# An antibody Fv against a DUF1311 protein

The starting design is an antibody Fv that sits against the helices of a DUF1311 domain-containing protein from Rhodobacterales. All three heavy-chain CDR loops meet the target, with the light chain's CDR-L2 region alongside.

Target sequence: MTQSAMNACAHEAWVKADEDLNDTYAWAMDRANSMSEETAEALRTAQRAWIPYRDAACEAEGILFEGGSIQPLIVYTCLEHLTRQRTEEMRAVYEMN

Starting design: VH: QVQLQQSGAELVKPGASVKISCKASGVNFADLYINWVKQRPGKGLEWIGQIDPDTGETNYNGKFKGKATLTADKSSSTAYMQLSSLSSEDSAVYFCARNSAMSVTGRFAYWGQGTSVTVSS VL: DIQMTQTTSSLSASLGDRVTISCRASQDIYRALNWYQQKPDGTVKLLIYYTSFLHSGVPSRFSGSGSGTDYSLTISNLEQEDIATYFCQQFRSTPWTFGGGTKLEIK

Computed backbone of the complex, before any changes:
């Protein structure tokens, strides 16, 4: 498997993780809205703050490999990991009920 | 149940301005980007730009900078597009469409019904 | 800007047919490709996003495939309600751009 093929596979894995997170966010937001407007706003604020954190953290990790053909693989793997972790965190918080 | 309801058809004179509205219901407006798309007969579809209603931030297609101005009002869940200095080339159907502000895979999941703008010569 | 080309502007087929509509990008779009259906009344709906993901509520007879610059939409078992114009659209980089459309008619 070439580096280009590994990079493409990692990108697709992140896309799939992102779809799972978005499904989880929609579910969590429905529950949050049923509780209060304040709960829904707090979730939105948290998620909007998390997105630039995800991007910056994975960019910082990728810079360790700047100029190498492996750099996109490092970035996409980081993005997938943080995205799957966020999904689990969000499920745990909003499953209470 | 997600709906984007656009304002009605407009008949306007060259040189004038027009403001089209797009009201979102059945969805959290602040979780969306609102996009605008132009369709002229025989010219296909052209993306005009988008607005993030939570922040007011906009991103325009360079072809429409200076022509289109996008705004949004969170309290009414309504996005607006103003077209200025109208000419016959601006006669078209204009759609609003939305995508998630949270998703890395962009797609226009829901579209308004379209607003016809006719510029009389 | 990324240009999207649908070389077939119109297509005729019979009910029950399997139809394939092609779309080409001027550069690699890394599968960031969506398909939309516009009915004769002007209504536009999302069918497929990110090359092959079926949007909620879209019949399973619709499918998408491709990579790099070459993409396709396939309709199996064509039905009367599938009379429409089909547009591809790239979501790789702004400005977002659309193909010219392929009008599908039933013989």
């Amino acid at each position: 498997m070439t580096q280009s093929a590994m990079n493409a596979c990692a990108h697709e894995a992140w896309v799939k993780a992102d779809e799972d997170l978005n499904d989880t966010y929609a579910w969590a937001m429905d529950r949050a809205n049923s509780m209060s407007e304040e709960t829904a706003e707090a979730l939105r604020t948290a998620q909007r703050a998390w997105i630039p954190y995800r991007d910056a953290a994975c960019e910082a990790e990728g810079i360790l490999f700047e100029g190498g053909s492996i750099q996109p693989l490092i970035v996409y793997t980081c993005l997938e990991h943080l995205t799957r972790q966020r999904t689990e965190e969000m499920r745990a918080v909003y499953e209470m009920n | 149940q997600v709906q984007l309801q656009q304002s009605g058809a407009e008949l306007v004179k060259p040189g004038a301005s027009v403001k089209i509205s797009c009201k979102a219901s059945g969805v959290n407006f602040a979780d969306l980007y609102i996009n605008w798309v132009k369709q002229r007969p025989g010219k296909g579809l052209e993306w005009i730009g988008q607005i993030d209603p939570d922040t007011g931030e906009t991103n325009y297609n360079g072809k429409f900078k200076g022509k289109a101005t996008l705004t949004a009002d969170k309290s009414s869940s309504t996005a607006y597009m103003q077209l200025s200095s109208l000419s016959s080339e601006d006669s078209a159907v204009y759609f609003c469409a939305r995508n998630s502000a949270m998703s890395v895979t962009g797609r226009f999941a829901y579209w308004g019904q379209g607003t016809s703008v006719t510029v009389s010569s | 800007d990324i240009q999207m080309t649908q070389t077939t502007s119109s297509l005729s087929a019979s009910l029950g047919d399997r139809v394939t509509i092609s779309c080409r990008a001027s550069q690699d779009i890394y599968r960031a490709l969506n398909w939309y259906q516009q009915k004769p009344d002007g209504t536009v709906k999302l069918l497929i996003y990110y090359t092959s993901f079926l949007h909620s509520g879209v019949p399973s007879r619709f499918s998408g495939s491709g990579s790099g610059t070459d993409y396709s939409l396939t309709i199996s078992n064509l039905e009367q309600e599938d009379i429409a114009t089909y547009f591809c659209q790239q979501f790789r980089s702004t400005p977002w751009t659309f193909g010219g459309g392929t009008k599908l008619e039933i013989k």

Numbering runs sequentially along each chain, and binder residues are marked heavy or light. Heavy CDR-H1 and CDR-H2 gather around target R44 and R48, CDR-H3 reaches from target R48 across to W14, and the light chain lies near target V15 and E19. Every structure and outcome here is a model's prediction, untested by experiment. Each step alters the working design, meaning the best one so far.

## The light-chain framework and CDR-H3

Light Y49, a framework residue, rests against target E19 and hydrogen-bonds to it. Is the light Y49G variant a stronger binder than the starting design?

No, it is predicted to be far weaker, and it cannot be placed reliably on the target. Glycine removes both ring and hydroxyl, which probably costs the E19 contact and may loosen the neighboring loop.

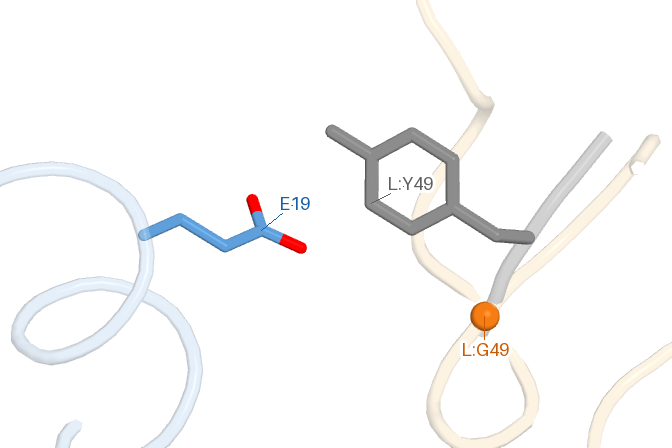
Light Y49G beside target E19, with the old side chain in gray, the new residue in orange and the target in blue. Dashes in these pictures mark polar contacts in a single prediction; only those that persist from model to model count as bonds in the text.

Heavy M102 in CDR-H3 nestles among target Y25, R48 and I51, while light Y49 holds target E19. Is it true that heavy M102S with light Y49V binds less tightly than the working design?

True, modelled binding is far looser, with no dependable pose. Both replacements are smaller and probably leave gaps, though their effects cannot be separated.

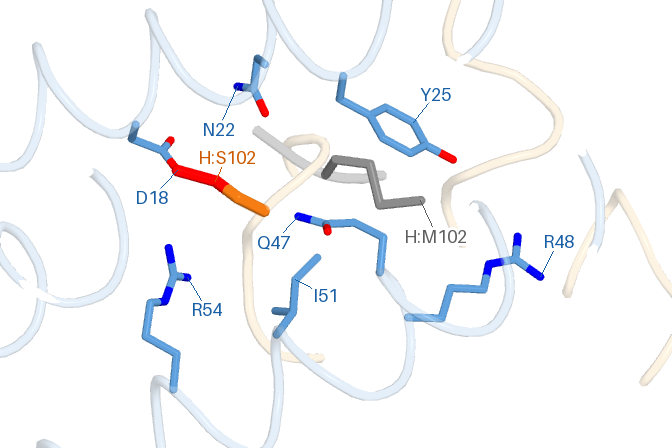
Heavy M102S among target residues including Y25, R48 and I51.

Heavy S103 only grazes target D18, E19 and N22. If heavy S103H goes in, is the complex more or less stable?

Much less stable, by prediction, and no clear binding position emerges. The serine's faint contacts do not explain this; perhaps a histidine ring crowds the helix or reshapes CDR-H3.

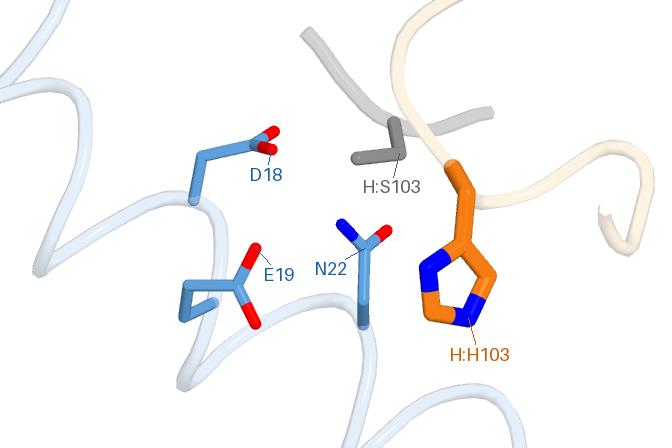
Heavy S103H, laid onto the working design's pose, near target D18, E19 and N22.

## The heavy-chain loops and their neighbors

Heavy N28 in CDR-H1 hydrogen-bonds to target N33, as light Y49 does to target E19. Is binding lower or higher after heavy N28W and light Y49R?

Predicted binding is much lower, and the new contacts are uncertain. Arginine could in principle pair with E19, but either it or the bulky tryptophan may fit poorly.

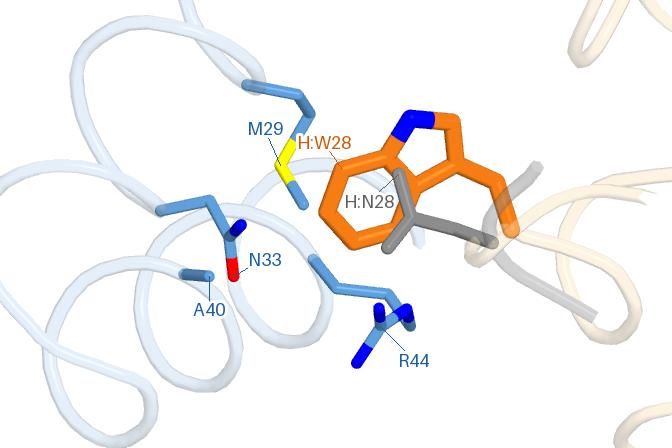
Heavy N28W near target M29, N33, A40 and R44.

Heavy D54 in CDR-H2 lies against target R48 and forms a salt bridge with it. If only substitutions that improve binding are worth keeping, does heavy D54T qualify?

It does not: computed binding falls sharply, leaving no trustworthy pose. Threonine probably gives up the charge pairing without reaching far enough to make other contacts.

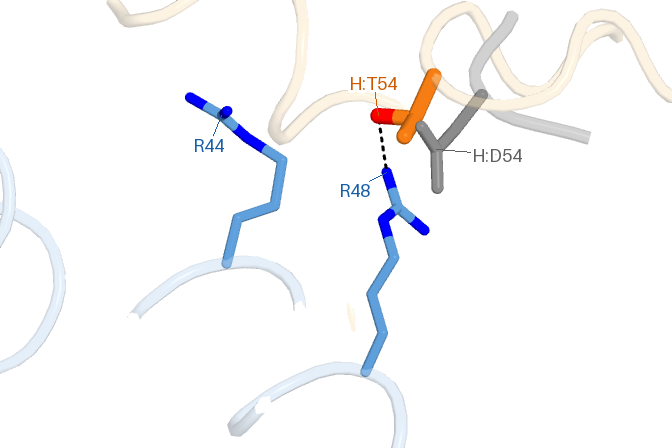
Heavy D54T beside target R44 and R48.

Heavy V104 touches target W14 and D18, and its backbone hydrogen-bonds to D18; light Y49 bonds to target E19. Do heavy V104P and light Y49F make a stronger binder?

No, the prediction is a much weaker one whose placement is unresolved. Proline lacks a backbone NH and phenylalanine lacks a hydroxyl, so each may remove a hydrogen bond to an acidic target residue.

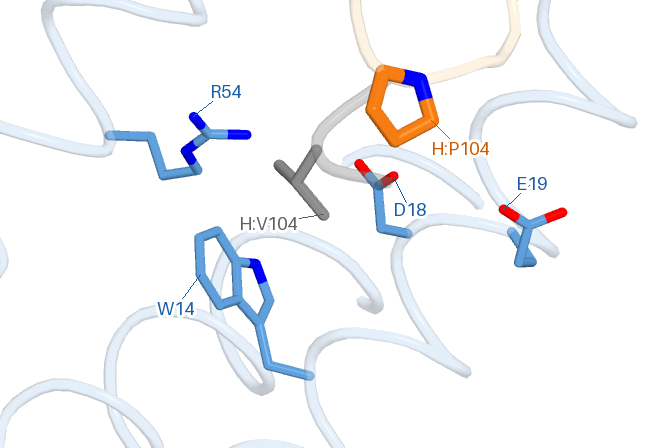
Heavy V104P, laid onto the working design's pose, near target W14, D18, E19 and R54.

Heavy M102 lays its flexible side chain against target Y25, R48 and I51. Is it true that heavy M102F loosens binding?

False, it is predicted to bind more tightly. Phenylalanine keeps those neighbors and adds target Q47, suggesting that a broad, rigid ring fills this site better. Heavy M102F joins the working design.

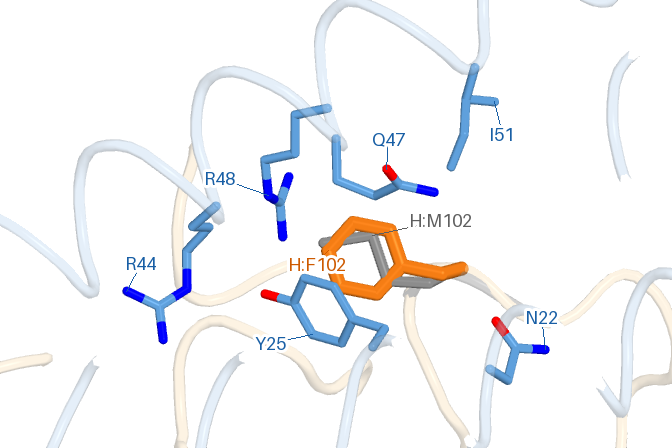
Heavy M102F among target residues including Y25, Q47, R48 and I51.

Heavy A30 touches target R44 and makes a backbone hydrogen bond to R48, while heavy A101 just brushes target R48 and I51. Would heavy A30L with heavy A101V make the complex more or less stable?

More stable, in the model, and both are carried forward. The leucine keeps the alanine's contacts, and the valine settles against R48. Elsewhere, light F53 gains contact with target E12, and heavy T105 loses a hydrogen bond to target E19. Extra nonpolar surface along the arginine stems may explain the gain, but neither substitution can be credited alone.

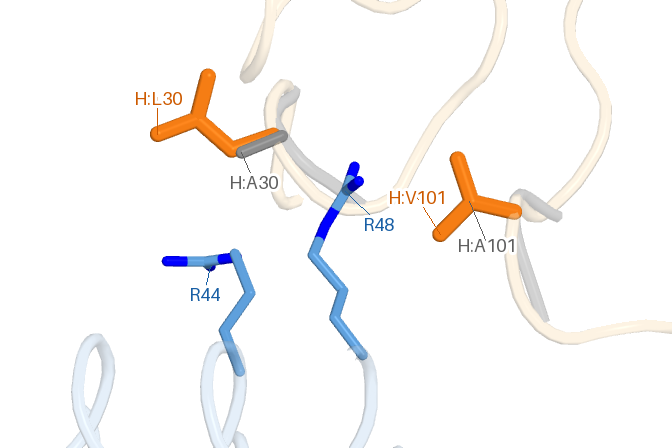
Heavy A30L and heavy A101V beside target R44 and R48.

## CDR-L2 and the charged contacts

Light F53 now leans on target E12 and V15. Is binding lower or higher after light F53N?

Neither: predicted binding is essentially the same, and the working design keeps phenylalanine. Asparagine makes no lasting target contact, which suggests that the ring contributes little.

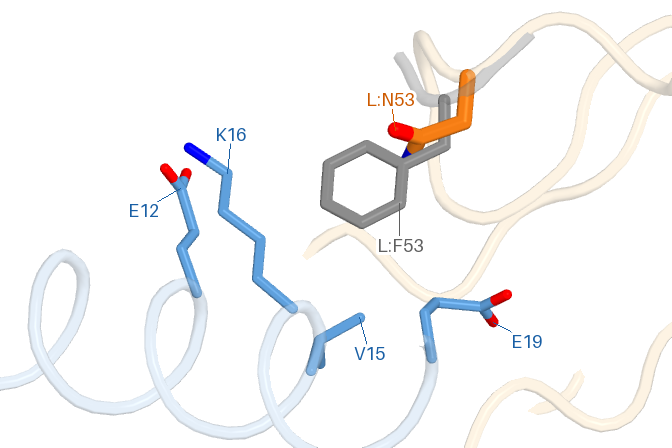
Light F53N near target E12, V15, K16 and E19.

Heavy D31 rests on target Y25, hydrogen-bonds to it and forms a salt bridge with target R44. Does heavy D31L qualify as an improvement?

It does not; expected binding drops steeply, and the binder finds no settled position. Leucine is similar in shape to aspartate but can make neither polar interaction, a likely cause of the loss.

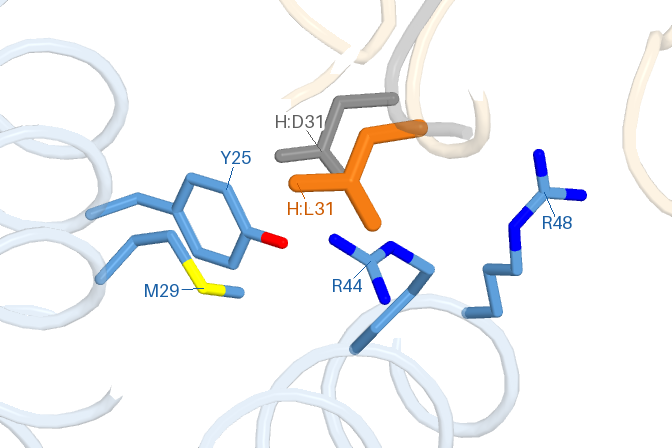
Heavy D31L, laid onto the working design's pose, near target Y25, M29, R44 and R48.

Heavy D52 forms a salt bridge with target R48, and heavy V104 contacts target W14 and D18. Is a variant with heavy D52E and heavy V104D a stronger binder?

No, it is computed to be far weaker, without a reliable pose. The new aspartate may repel target D18, and the longer glutamate may misalign the salt bridge. Either could be responsible.

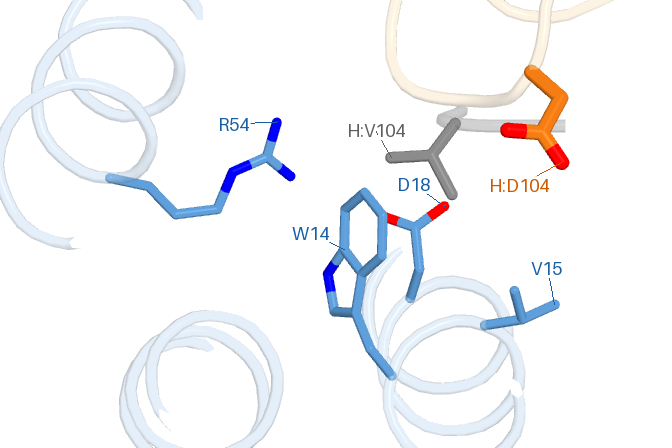
Heavy V104D near target W14, V15, D18 and R54.

Heavy D31 engages both target Y25 and R44. Is it true that heavy D31T, which keeps a polar group there, binds less tightly?

True, and the predicted loss is large. Threonine touches target Y25 and M29 but makes neither the hydrogen bond nor the salt bridge. Heavy N28 loses its bond to target N33, and target R48 loses its bond to the heavy L30 backbone and its contact with heavy V101.

New salt bridges join heavy D54 to target R44 and light R31 to target E12, and heavy S100 meets target N22, but these do not compensate. Both substitutions at heavy D31 suggest that its carboxylate holds CDR-H1 in place.

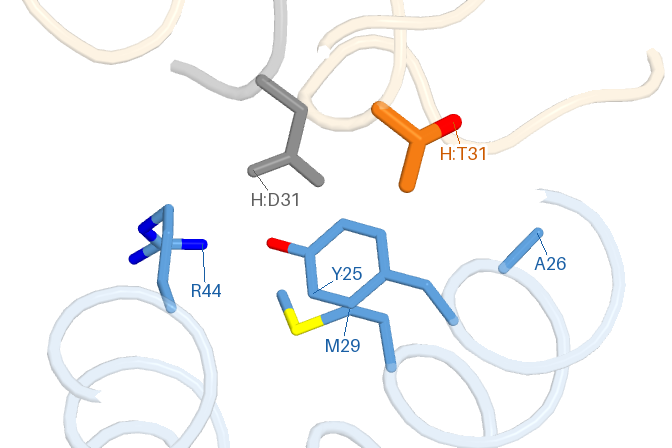
Heavy D31T near target Y25, A26, M29 and R44.

Heavy T105 now only skims target V15 and E19. With heavy T105R, is the complex more or less stable?

The modelled complex is far less stable. Despite the acidic residues nearby, arginine finds no steady partner. Heavy V104 loses its packing and backbone bond with target D18, and heavy N28 its bond to target N33, so the long side chain may shift the whole binder.

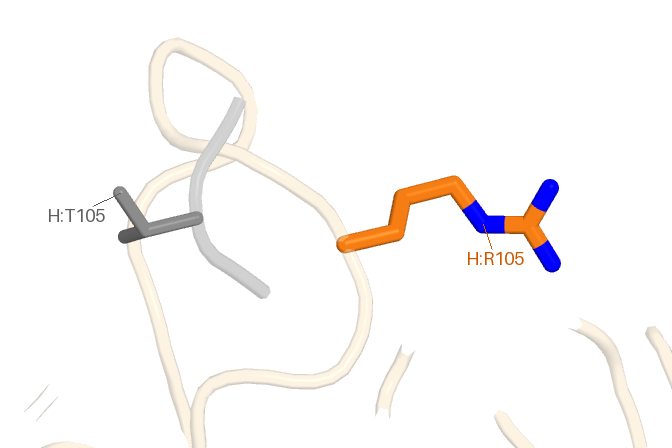
Heavy T105R, with the working design laid onto the variant's pose.

## The flanks of the interface

Heavy N28 hydrogen-bonds to target N33, and heavy D54 pairs with target R48. Is binding lower or higher after heavy N28Y and heavy D54Y?

Higher, by prediction, and both enter the working design. Heavy Y28 lies across target M29 and N33 and hydrogen-bonds to D30. Heavy Y54 gives up the salt bridge but rests against target E41, R44 and R48 and hydrogen-bonds to E41 and T45. The tyrosines' reach and hydroxyl groups probably outweigh the lost charge pair, though their separate shares are unknown.

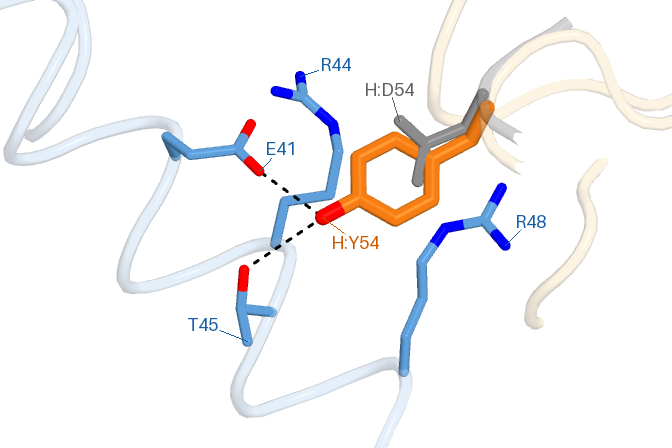
Heavy D54Y among target E41, R44, T45 and R48.

Light F53 now covers target E12, V15 and K16. With room only for improvements, does light F53G earn a place?

It does not, because computed binding is flat. Glycine has no persistent target contact, while light R31 gains a salt bridge to target E12. As with asparagine here, the ring appears dispensable.

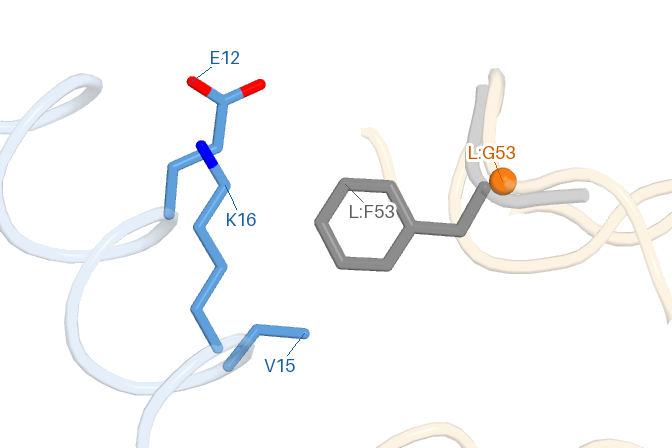
Light F53G near target E12, V15 and K16.

Heavy V101 presses on target R48, while light Y50 touches target H11, E12 and V15 and hydrogen-bonds to H11. Do heavy V101D and light Y50R give a stronger binder?

No, predicted binding is far weaker, and the pose is uncertain. Each new charge looks complementary to a nearby target residue, but burying either without good pairing geometry could cost more than it returns.

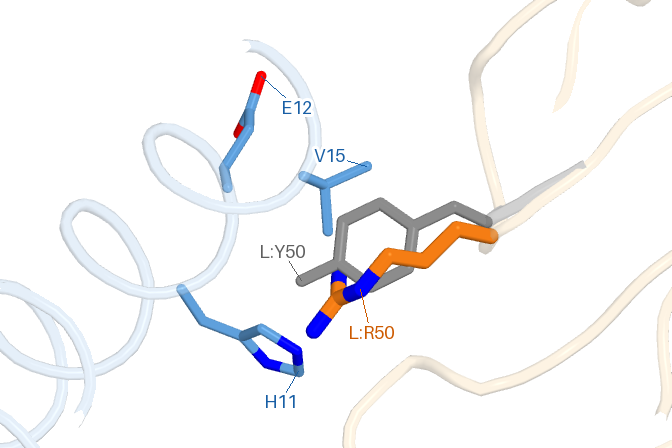
Light Y50R, laid onto the working design's pose, near target H11, E12 and V15.

Light Y49 bonds to target E19, and light Y50 spans target H11, E12 and V15. Is it true that light Y49K with light Y50A binds less tightly?

False; modelled binding is roughly equal, so the working design stands. Lysine forms a salt bridge with target E19 as heavy R107 loses its own, and alanine makes no steady contact. Heavy T105 gains packing against target V15, and light R31 pairs with target E12. These gains and losses may cancel.

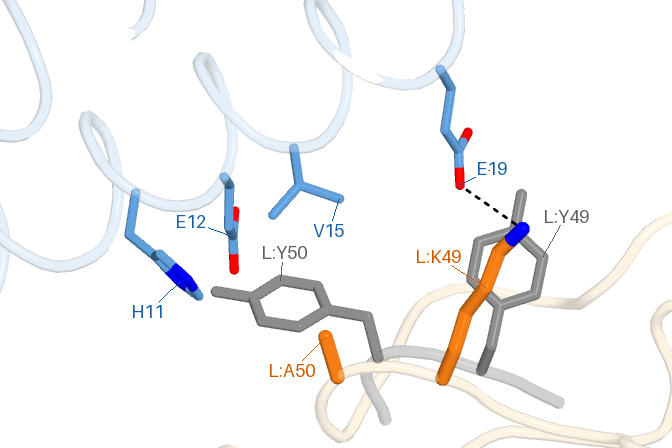
Light Y49K and light Y50A near target H11, E12, V15 and E19.

## The whole interface

The best design carries heavy N28Y, A30L, D54Y, A101V and M102F. It is predicted to bind far better than the start, with a confidently modelled interface.

Final design: VH: QVQLQQSGAELVKPGASVKISCKASGVYFLDLYINWVKQRPGKGLEWIGQIDPYTGETNYNGKFKGKATLTADKSSSTAYMQLSSLSSEDSAVYFCARNSVFSVTGRFAYWGQGTSVTVSS VL: DIQMTQTTSSLSASLGDRVTISCRASQDIYRALNWYQQKPDGTVKLLIYYTSFLHSGVPSRFSGSGSGTDYSLTISNLEQEDIATYFCQQFRSTPWTFGGGTKLEIK

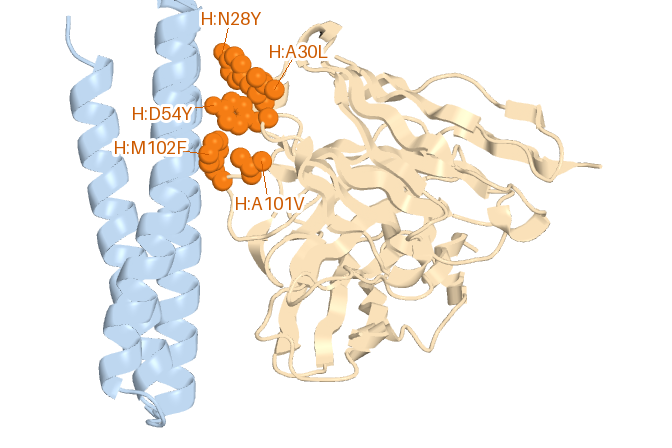
The final complex, with the target in pale blue, the binder in pale orange and the substituted side chains as orange spheres.

What does this target want from a binder? Around target Y25, R44 and R48, the predictions favor acidic anchors surrounded by close packing. The clearest cases are aspartate at heavy 31 and phenylalanine at heavy 102, while heavy D52 supplies a salt bridge to R48. Larger nonpolar side chains at heavy 30 and 101 are favored as a pair, as are tyrosines at heavy 28 and 54.

Near target D18 and E19, the predictions favor keeping CDR-H3 compact, with heavy S103, V104 and T105, and giving E19 a polar partner at light 49: tyrosine, or lysine when accompanied by light Y50A. Light 53 appears tolerant.

They argue against neutral replacements at heavy 31, threonine at heavy 54, glycine at light 49 and bulky side chains at heavy 103 or 105. A nearby opposite charge is also a poor guide by itself, since no step that introduces a new charge improves predicted binding.